Q: The target is a RimI-like ribosomal protein S18 acetylase from Thermoactinomycetaceae, possibly a single domain of the enzyme.

Its sequence is: MERLFESPNFIFDRLNEQTWVHFIEVQRSNHYYWSFFNDDAQFNTHRFLRTWREYGSVMIGITRKSDGFRIGMIDTIPTHPKYGVPHISLLTIHARYHGHGYGQKVLYLFINYMEWKRVGIHVLAINTPAMKFWKQQGFQTISSEYVKTCKGMQELIHMEKEF

The starting design, a 90-residue minibinder, is: MLTREQIIVLLASVVFQNADELDMTDEDWDAFDALIRAYFDGKSDGSSKAKKKFDSLLARFVRRLAPRLPKEAVKIFLEFLEKEEEEEKQ

Predicted structure:
């Protein structure tokens, strides 16, 4: 793993083809999220790797220093081919560690380190908890489009925030 | 001898690095996902049954994909499985 930076309580490592598997449990734990993309509500490794290779993703693993637990993962597209601003394509906290404010904490620690001034995300309108999270972080709707999902045509919301 | 953690790390790296050349079918991807799942379930469980499940899935996966995997990696996987089988008999 390539150490990106540390905070007092967390380690942020850039993941690569040799280390990403250590954080797959984070992804697998979030069955609700995957229910929007896969009929069996399971993490799909093929889709994940294809996206990583296709979009030039930079994957970040987050480890809590106090006990070494792998609590989260950030999937980023620093140079998004369509939107011209960095994107967070997925921010995932292991389901076991939900309810501690870690999503917000790691988001701001990461954005501050990267010095990103404007950040984009996409979220399905039907994913109410995710919509609430991003709105609570101050992201604002820019546009939307309909996309085909395993649940039919769904509205995909493009949101951005200036930091 | 490598641990199951080192084995799954190596396998995942090989799959990632060779994805285009492996030409994996949907069934191959499902088997790979099942193997990863078995590793993490077994790590939390820690039982002999869980370890045997991982080893069984690894053996099936490696044997099915062996012609398409790097020879050095196949050798490592097969040696791991052979030693685990020998230890189980004793």
């Amino acid at each position: 793993m390539e150490r990106l930076f540390e905070s007092p309580n967390f380690i942020f490592d850039r993941l690569n083809e040799q280390t990403w598997v250590h954080f797959i449990e984070v992804q697998r734990s979030n069955h609700y999220y995957w229910s929007f993309f896969n009929d069996d509500a399971q993490f799909n490794t093929h889709r994940f790797l294809r996206t990583w290779r296709e979009y030039g993703s930079v994957m970040i693993g987050i480890t809590r220093k106090s006990d070494g637990f792998r609590i989260g993962m950030i999937d980023t597209i620093p140079t998004h081919p369509k939107y011209g601003v960095p994107h967070i394509s997925l921010l995932t906290i292991h389901a076991r560690y939900h309810g501690h404010g870690y999503g917000q904490k790691v988001l701001y620690l990461f954005i501050n380190y990267m010095e990103w001034k404007r950040v984009g995300i996409h979220v399905l309108a039907i994913n109410t908890p995710a919509m609430k999270f991003w709105k609570q972080q101050g992201f604002q709707t820019i546009s939307s489009e309909y996309v085909k999902t395993c649940k039919g045509m769904q509205e995909l919301i493009h949101m951005e925030k200036e930091f | 001898m490598l641990t199951r953690e080192q084995i799954i790390v190596l396998l995942a790296s090989v799959v990632f690095q060779n994805a285009d050349e492996l030409d994996m079918t949907d069934e191959d991807w499902d088997a790979f996902d099942a193997l990863i799942r078995a590793y993490f379930d077994g790590k939390s469980d820690g039982s002999s049954k869980a370890k045997k499940k991982f080893d069984s899935l690894l053996a099936r996966f490696v044997r099915r994909l062996a012609p398409r995997l790097p020879k050095e990696a196949v050798k490592i996987f097969l040696e791991f499985l052979e030693k685990e089988e020998e230890e189980e008999k004793q």

Where does it sit on the target?

A: Its first two helices lie against a mostly helical surface with a few adjoining loop residues. Every structure here, and every gain, loss or neutral effect, is a computational estimate rather than a measurement.

Q: With that design as the baseline, what does E5S do in the binder's first helix?

A: It is predicted to be harmless. E5 rests against target H22 and hydrogen-bonds to it, while the shorter serine hardly reaches it. That bond appears dispensable, but a mutation is kept only if it brings a gain, so E5 stays.

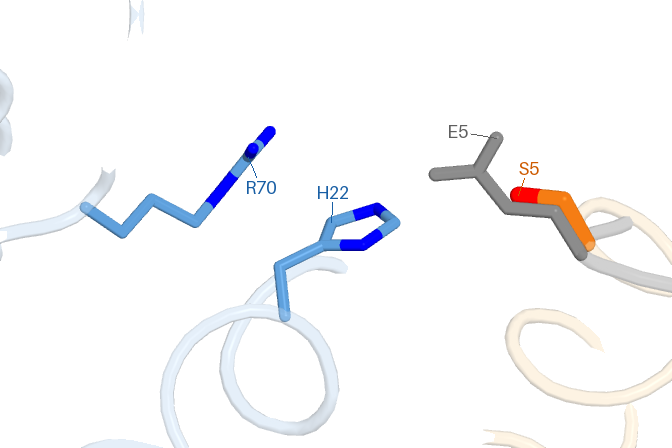
E5S near target H22 and R70, with the old side chain gray, the new one orange and target residues blue. Only one of the repeated predictions is pictured each time, with dashes for its possible hydrogen bonds; the text goes by what most predictions agree on, which may be fewer bonds.

Q: What about D33R, in the second helix?

A: The predicted effect is strongly negative. D33 hydrogen-bonds to target T45, and with arginine the binder cannot be placed reliably. A long, positive side chain probably cannot replace a short hydrogen-bond acceptor.

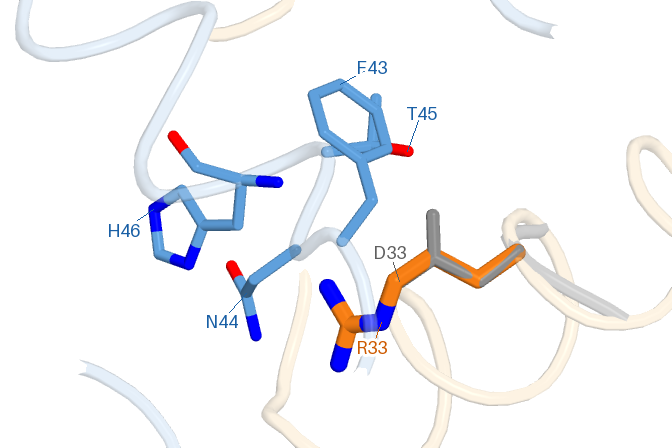
D33R laid onto the baseline's pose, beside target F43, N44, T45 and H46.

Q: And D33Q?

A: It comes out far behind in the prediction, again without a dependable pose. Glutamine can accept hydrogen bonds, so polarity alone seems insufficient. The spot beside target T45 may need aspartate's short reach, its negative charge, or both.

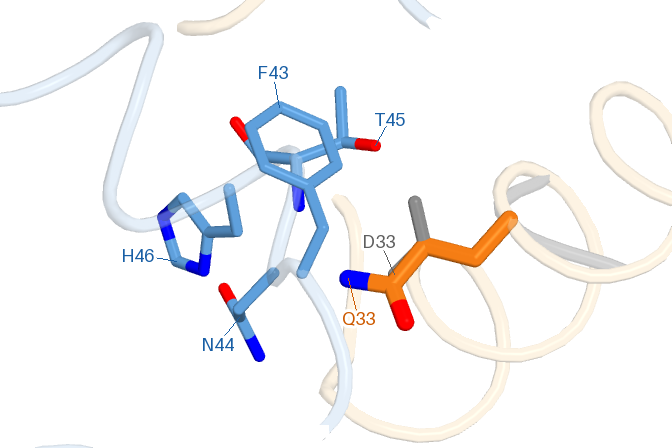
D33Q laid onto the baseline's pose, beside target F43, N44, T45 and H46.

Q: How does F16Y fare in the first helix?

A: Predicted affinity is about the same. F16 lies against target E17, L49, W52 and R53, with a backbone hydrogen bond to R53. Tyrosine keeps all of these except the L49 contact, suggesting that either aromatic ring fits.

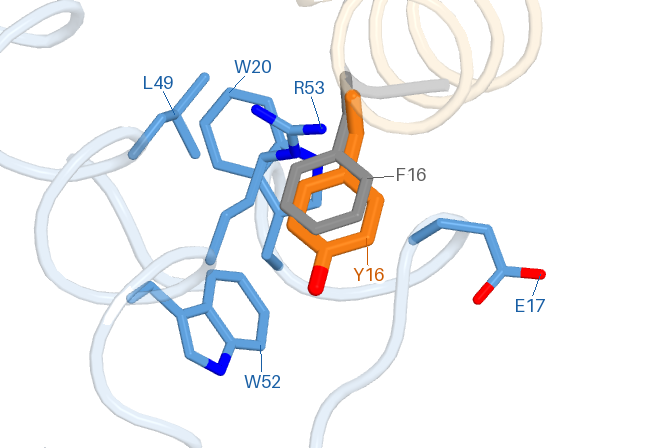
F16Y among target E17, W20, L49, W52 and R53.

Q: What happens with A12I, a turn earlier?

A: It is predicted to impair binding severely. A12 nestles against target W20 and V21, and the isoleucine design has no trustworthy placement. There is probably too little room for a branched side chain.

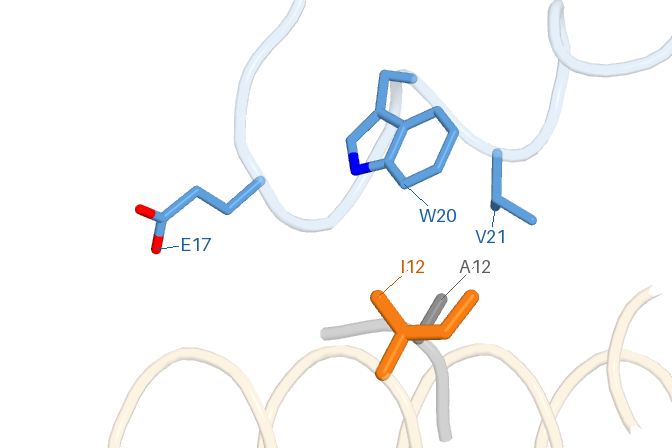
A12I beside target E17, W20 and V21.

Q: And A12G?

A: The predicted effect is neutral. Glycine gives up the methyl group's packing but makes a backbone hydrogen bond to target W20. Together, these two designs suggest that position 12 needs to stay small.

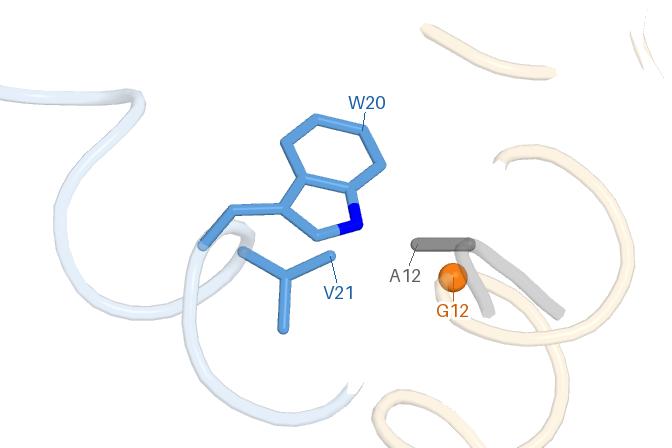
A12G beside target W20 and V21.

Q: What does I8V do, in the same helix?

A: The design comes out level in the prediction. Both side chains only graze target V21, so trimming a carbon changes little at the interface.

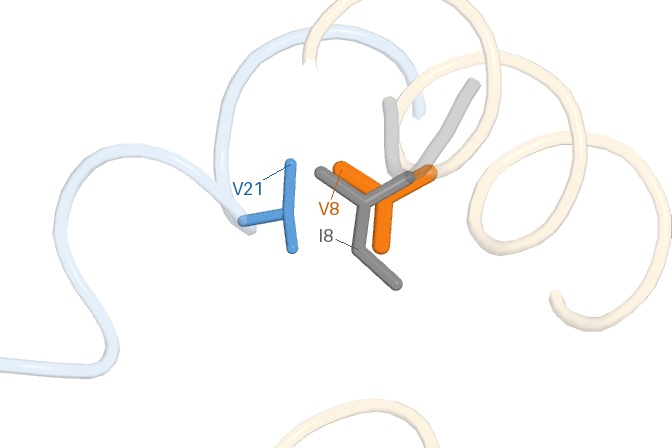
I8V near target V21.

Q: How about S13L?

A: Predicted affinity is essentially unchanged. Serine touches target Q18, and leucine reaches E17 as well. Elsewhere, target R28 trades its salt bridge with binder D41 for one with D33 and loses its packing against binder R37, with no apparent net benefit.

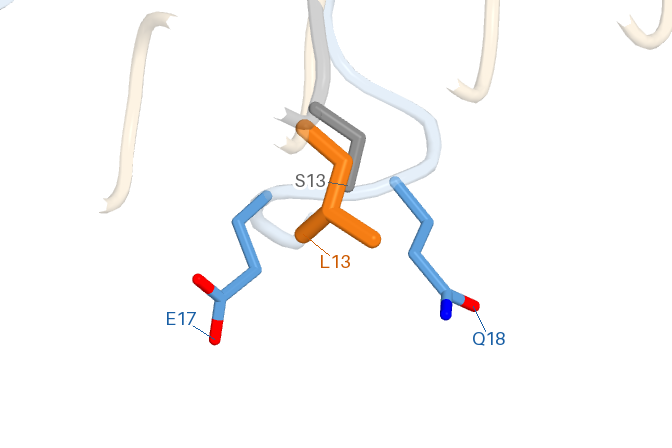
S13L beside target E17 and Q18.

Q: What is the effect of F16R?

A: It is predicted to be harmful. The binder's placement becomes uncertain, so the new contacts are unknown. Since tyrosine is tolerated, the patch around target L49 and W52 probably prefers an aromatic ring to a flexible cation, which target R53 could also repel.

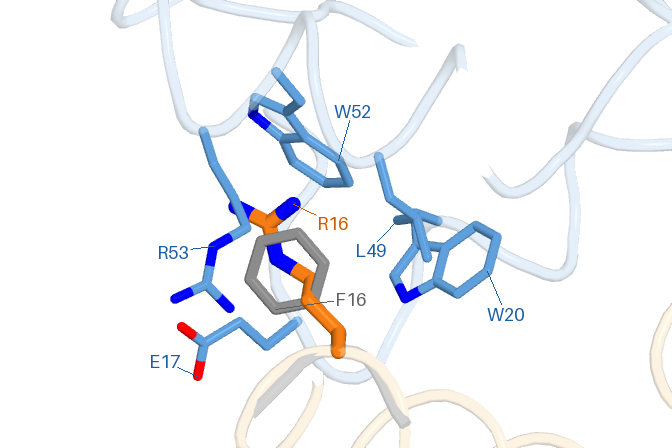
F16R among target E17, W20, L49, W52 and R53.

Q: And F32M, in the second helix?

A: The prediction is about the same as for the baseline. F32 leans on target W20 and T45, whereas methionine makes no lasting contact. The contacts don't explain why that loss costs so little.

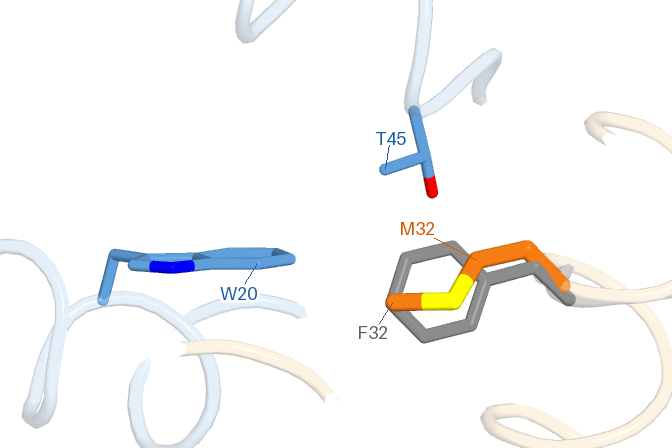
F32M near target W20 and T45.

Q: What does A19M do in the first helix?

A: Predicted affinity is much higher, and this design becomes the baseline. Alanine only brushes target R53, but methionine lies against L49, R50 and R53. Its flexible, nonpolar chain plausibly covers the leucine and the hydrocarbon stems of the arginines. The salt bridge from binder D41 to target R28 disappears, as it does in several neutral designs, so it seems to matter little.

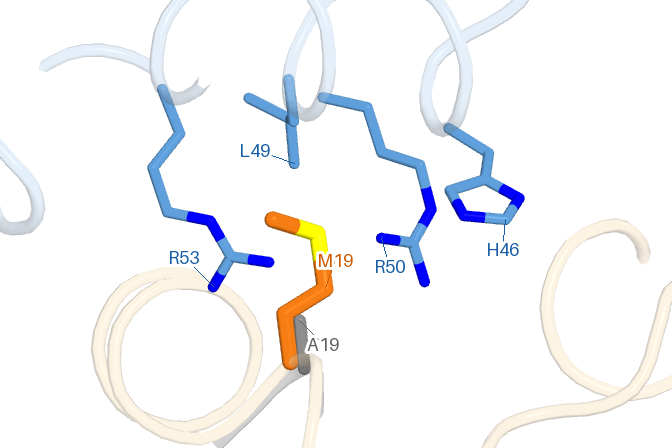
A19M among target H46, L49, R50 and R53.

Q: With M19 in place, what about F40L in the second helix?

A: It comes out behind in the prediction. In this baseline, F40 spans target H22, I24 and E25, while leucine keeps only E25. The smaller side chain probably covers this surface less well, and a new contact between binder I36 and target W20 does not appear to compensate.

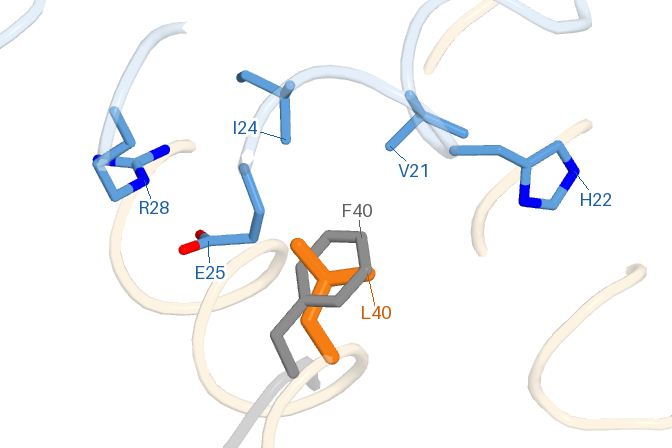
F40L near target V21, H22, I24, E25 and R28.

Q: How does V9E fare in the first helix?

A: It is predicted to improve binding, and E9 joins M19 in the baseline. Valine only skims target Q18, V21 and H22. Glutamate settles against Q18 and H22 and hydrogen-bonds to H22, so its reach and polarity seem to suit this patch. Nearby changes may contribute: binder I8 now meets target V21, and binder S13 gains packing and a backbone-to-backbone hydrogen bond with target E17. Binder F40, however, loses target I24.

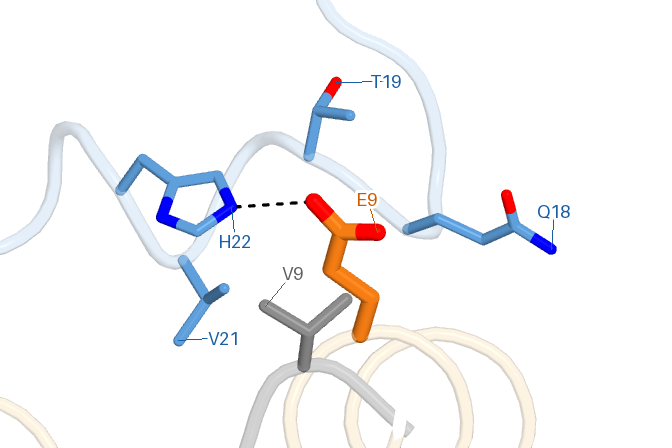
V9E beside target Q18, T19, V21 and H22.

Q: What happens with S13P?

A: Predicted affinity is far lower. Proline still touches target E17 and Q18, but the backbone bond to E17 is gone, as is the contact between binder I36 and target W20. Proline has no amide hydrogen to donate and tends to distort helices, either of which could account for the drop.

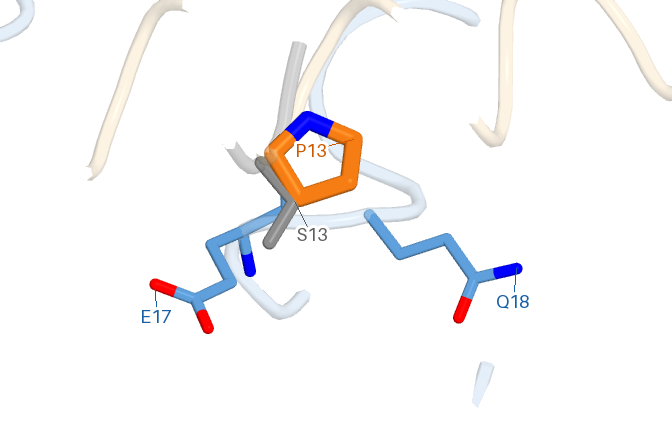
S13P beside target E17 and Q18.

Q: And S13A?

A: This mutation is predicted to be harmless, and S13 stays. Alanine preserves both the backbone bond and the packing against target E17 and Q18. With leucine also tolerated in the earlier baseline, an ordinary helical backbone seems more important here than the side chain.

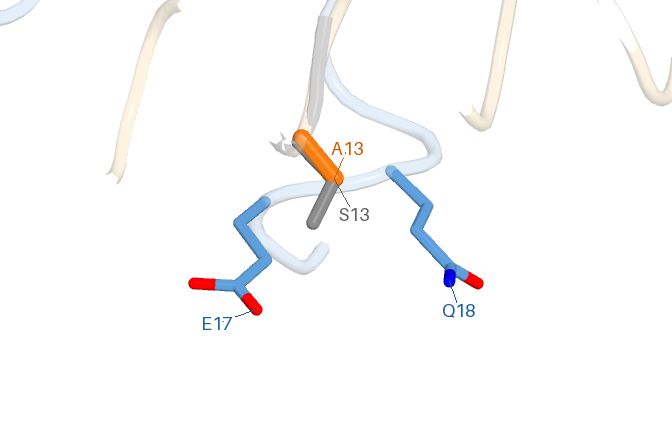
S13A beside target E17 and Q18.

Q: What about K49A, in the binder's third helix?

A: The predicted effect is neutral. Neither lysine nor alanine keeps up any contact with the target, so the baseline is unchanged.

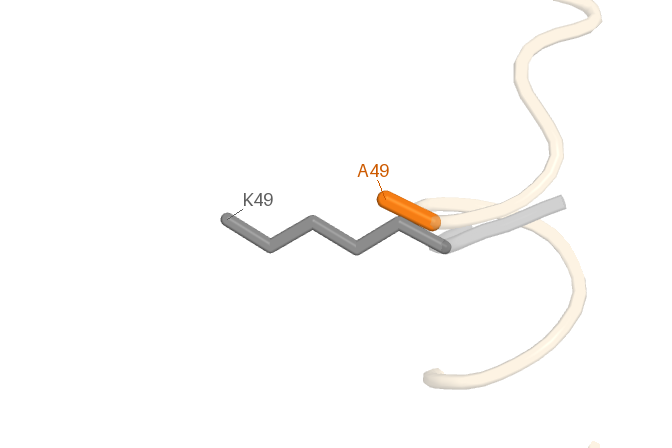
K49A, with no target residue close enough to be drawn.

Q: Which design is best overall?

A: The one carrying V9E/A19M, which comes out far ahead of the start in the prediction and has a confidently modelled interface.

Its sequence is: MLTREQIIELLASVVFQNMDELDMTDEDWDAFDALIRAYFDGKSDGSSKAKKKFDSLLARFVRRLAPRLPKEAVKIFLEFLEKEEEEEKQ

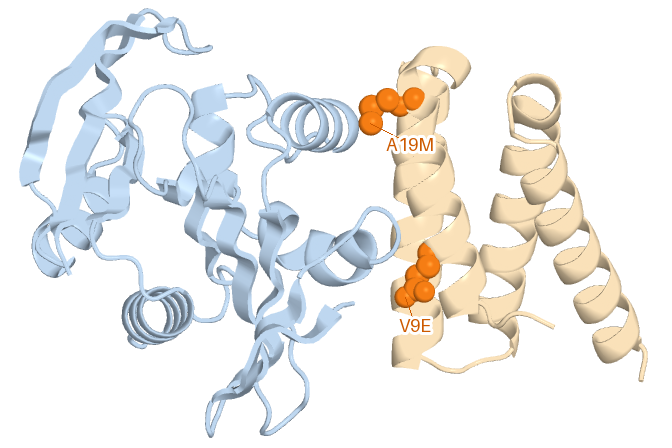
The whole final complex, with the target pale blue, the binder pale orange and the V9E/A19M side chains as orange spheres.

Q: What does this target want from a binder?

A: The predictions favor a long, nonpolar side chain at binder position 19, against target L49, R50 and R53, and glutamate at 9, hydrogen-bonding to target H22. They also favor aromatic rings at 16 and 40, a tiny residue at 12 opposite target W20 and V21, and aspartate at 33 for target T45. Position 13 appears to need a backbone free to bond with target E17. Binder D20 forms a salt bridge with target R53, and binder W29 covers target T45, H46 and L49, though no mutation tests their importance.

The substitutions at binder positions 5, 8, 32 and 49 make little predicted difference. What the predictions suggest avoiding is bulk at 12, proline at 13, arginine at 16, arginine or glutamine at 33, and shrinking the ring at 40 to leucine.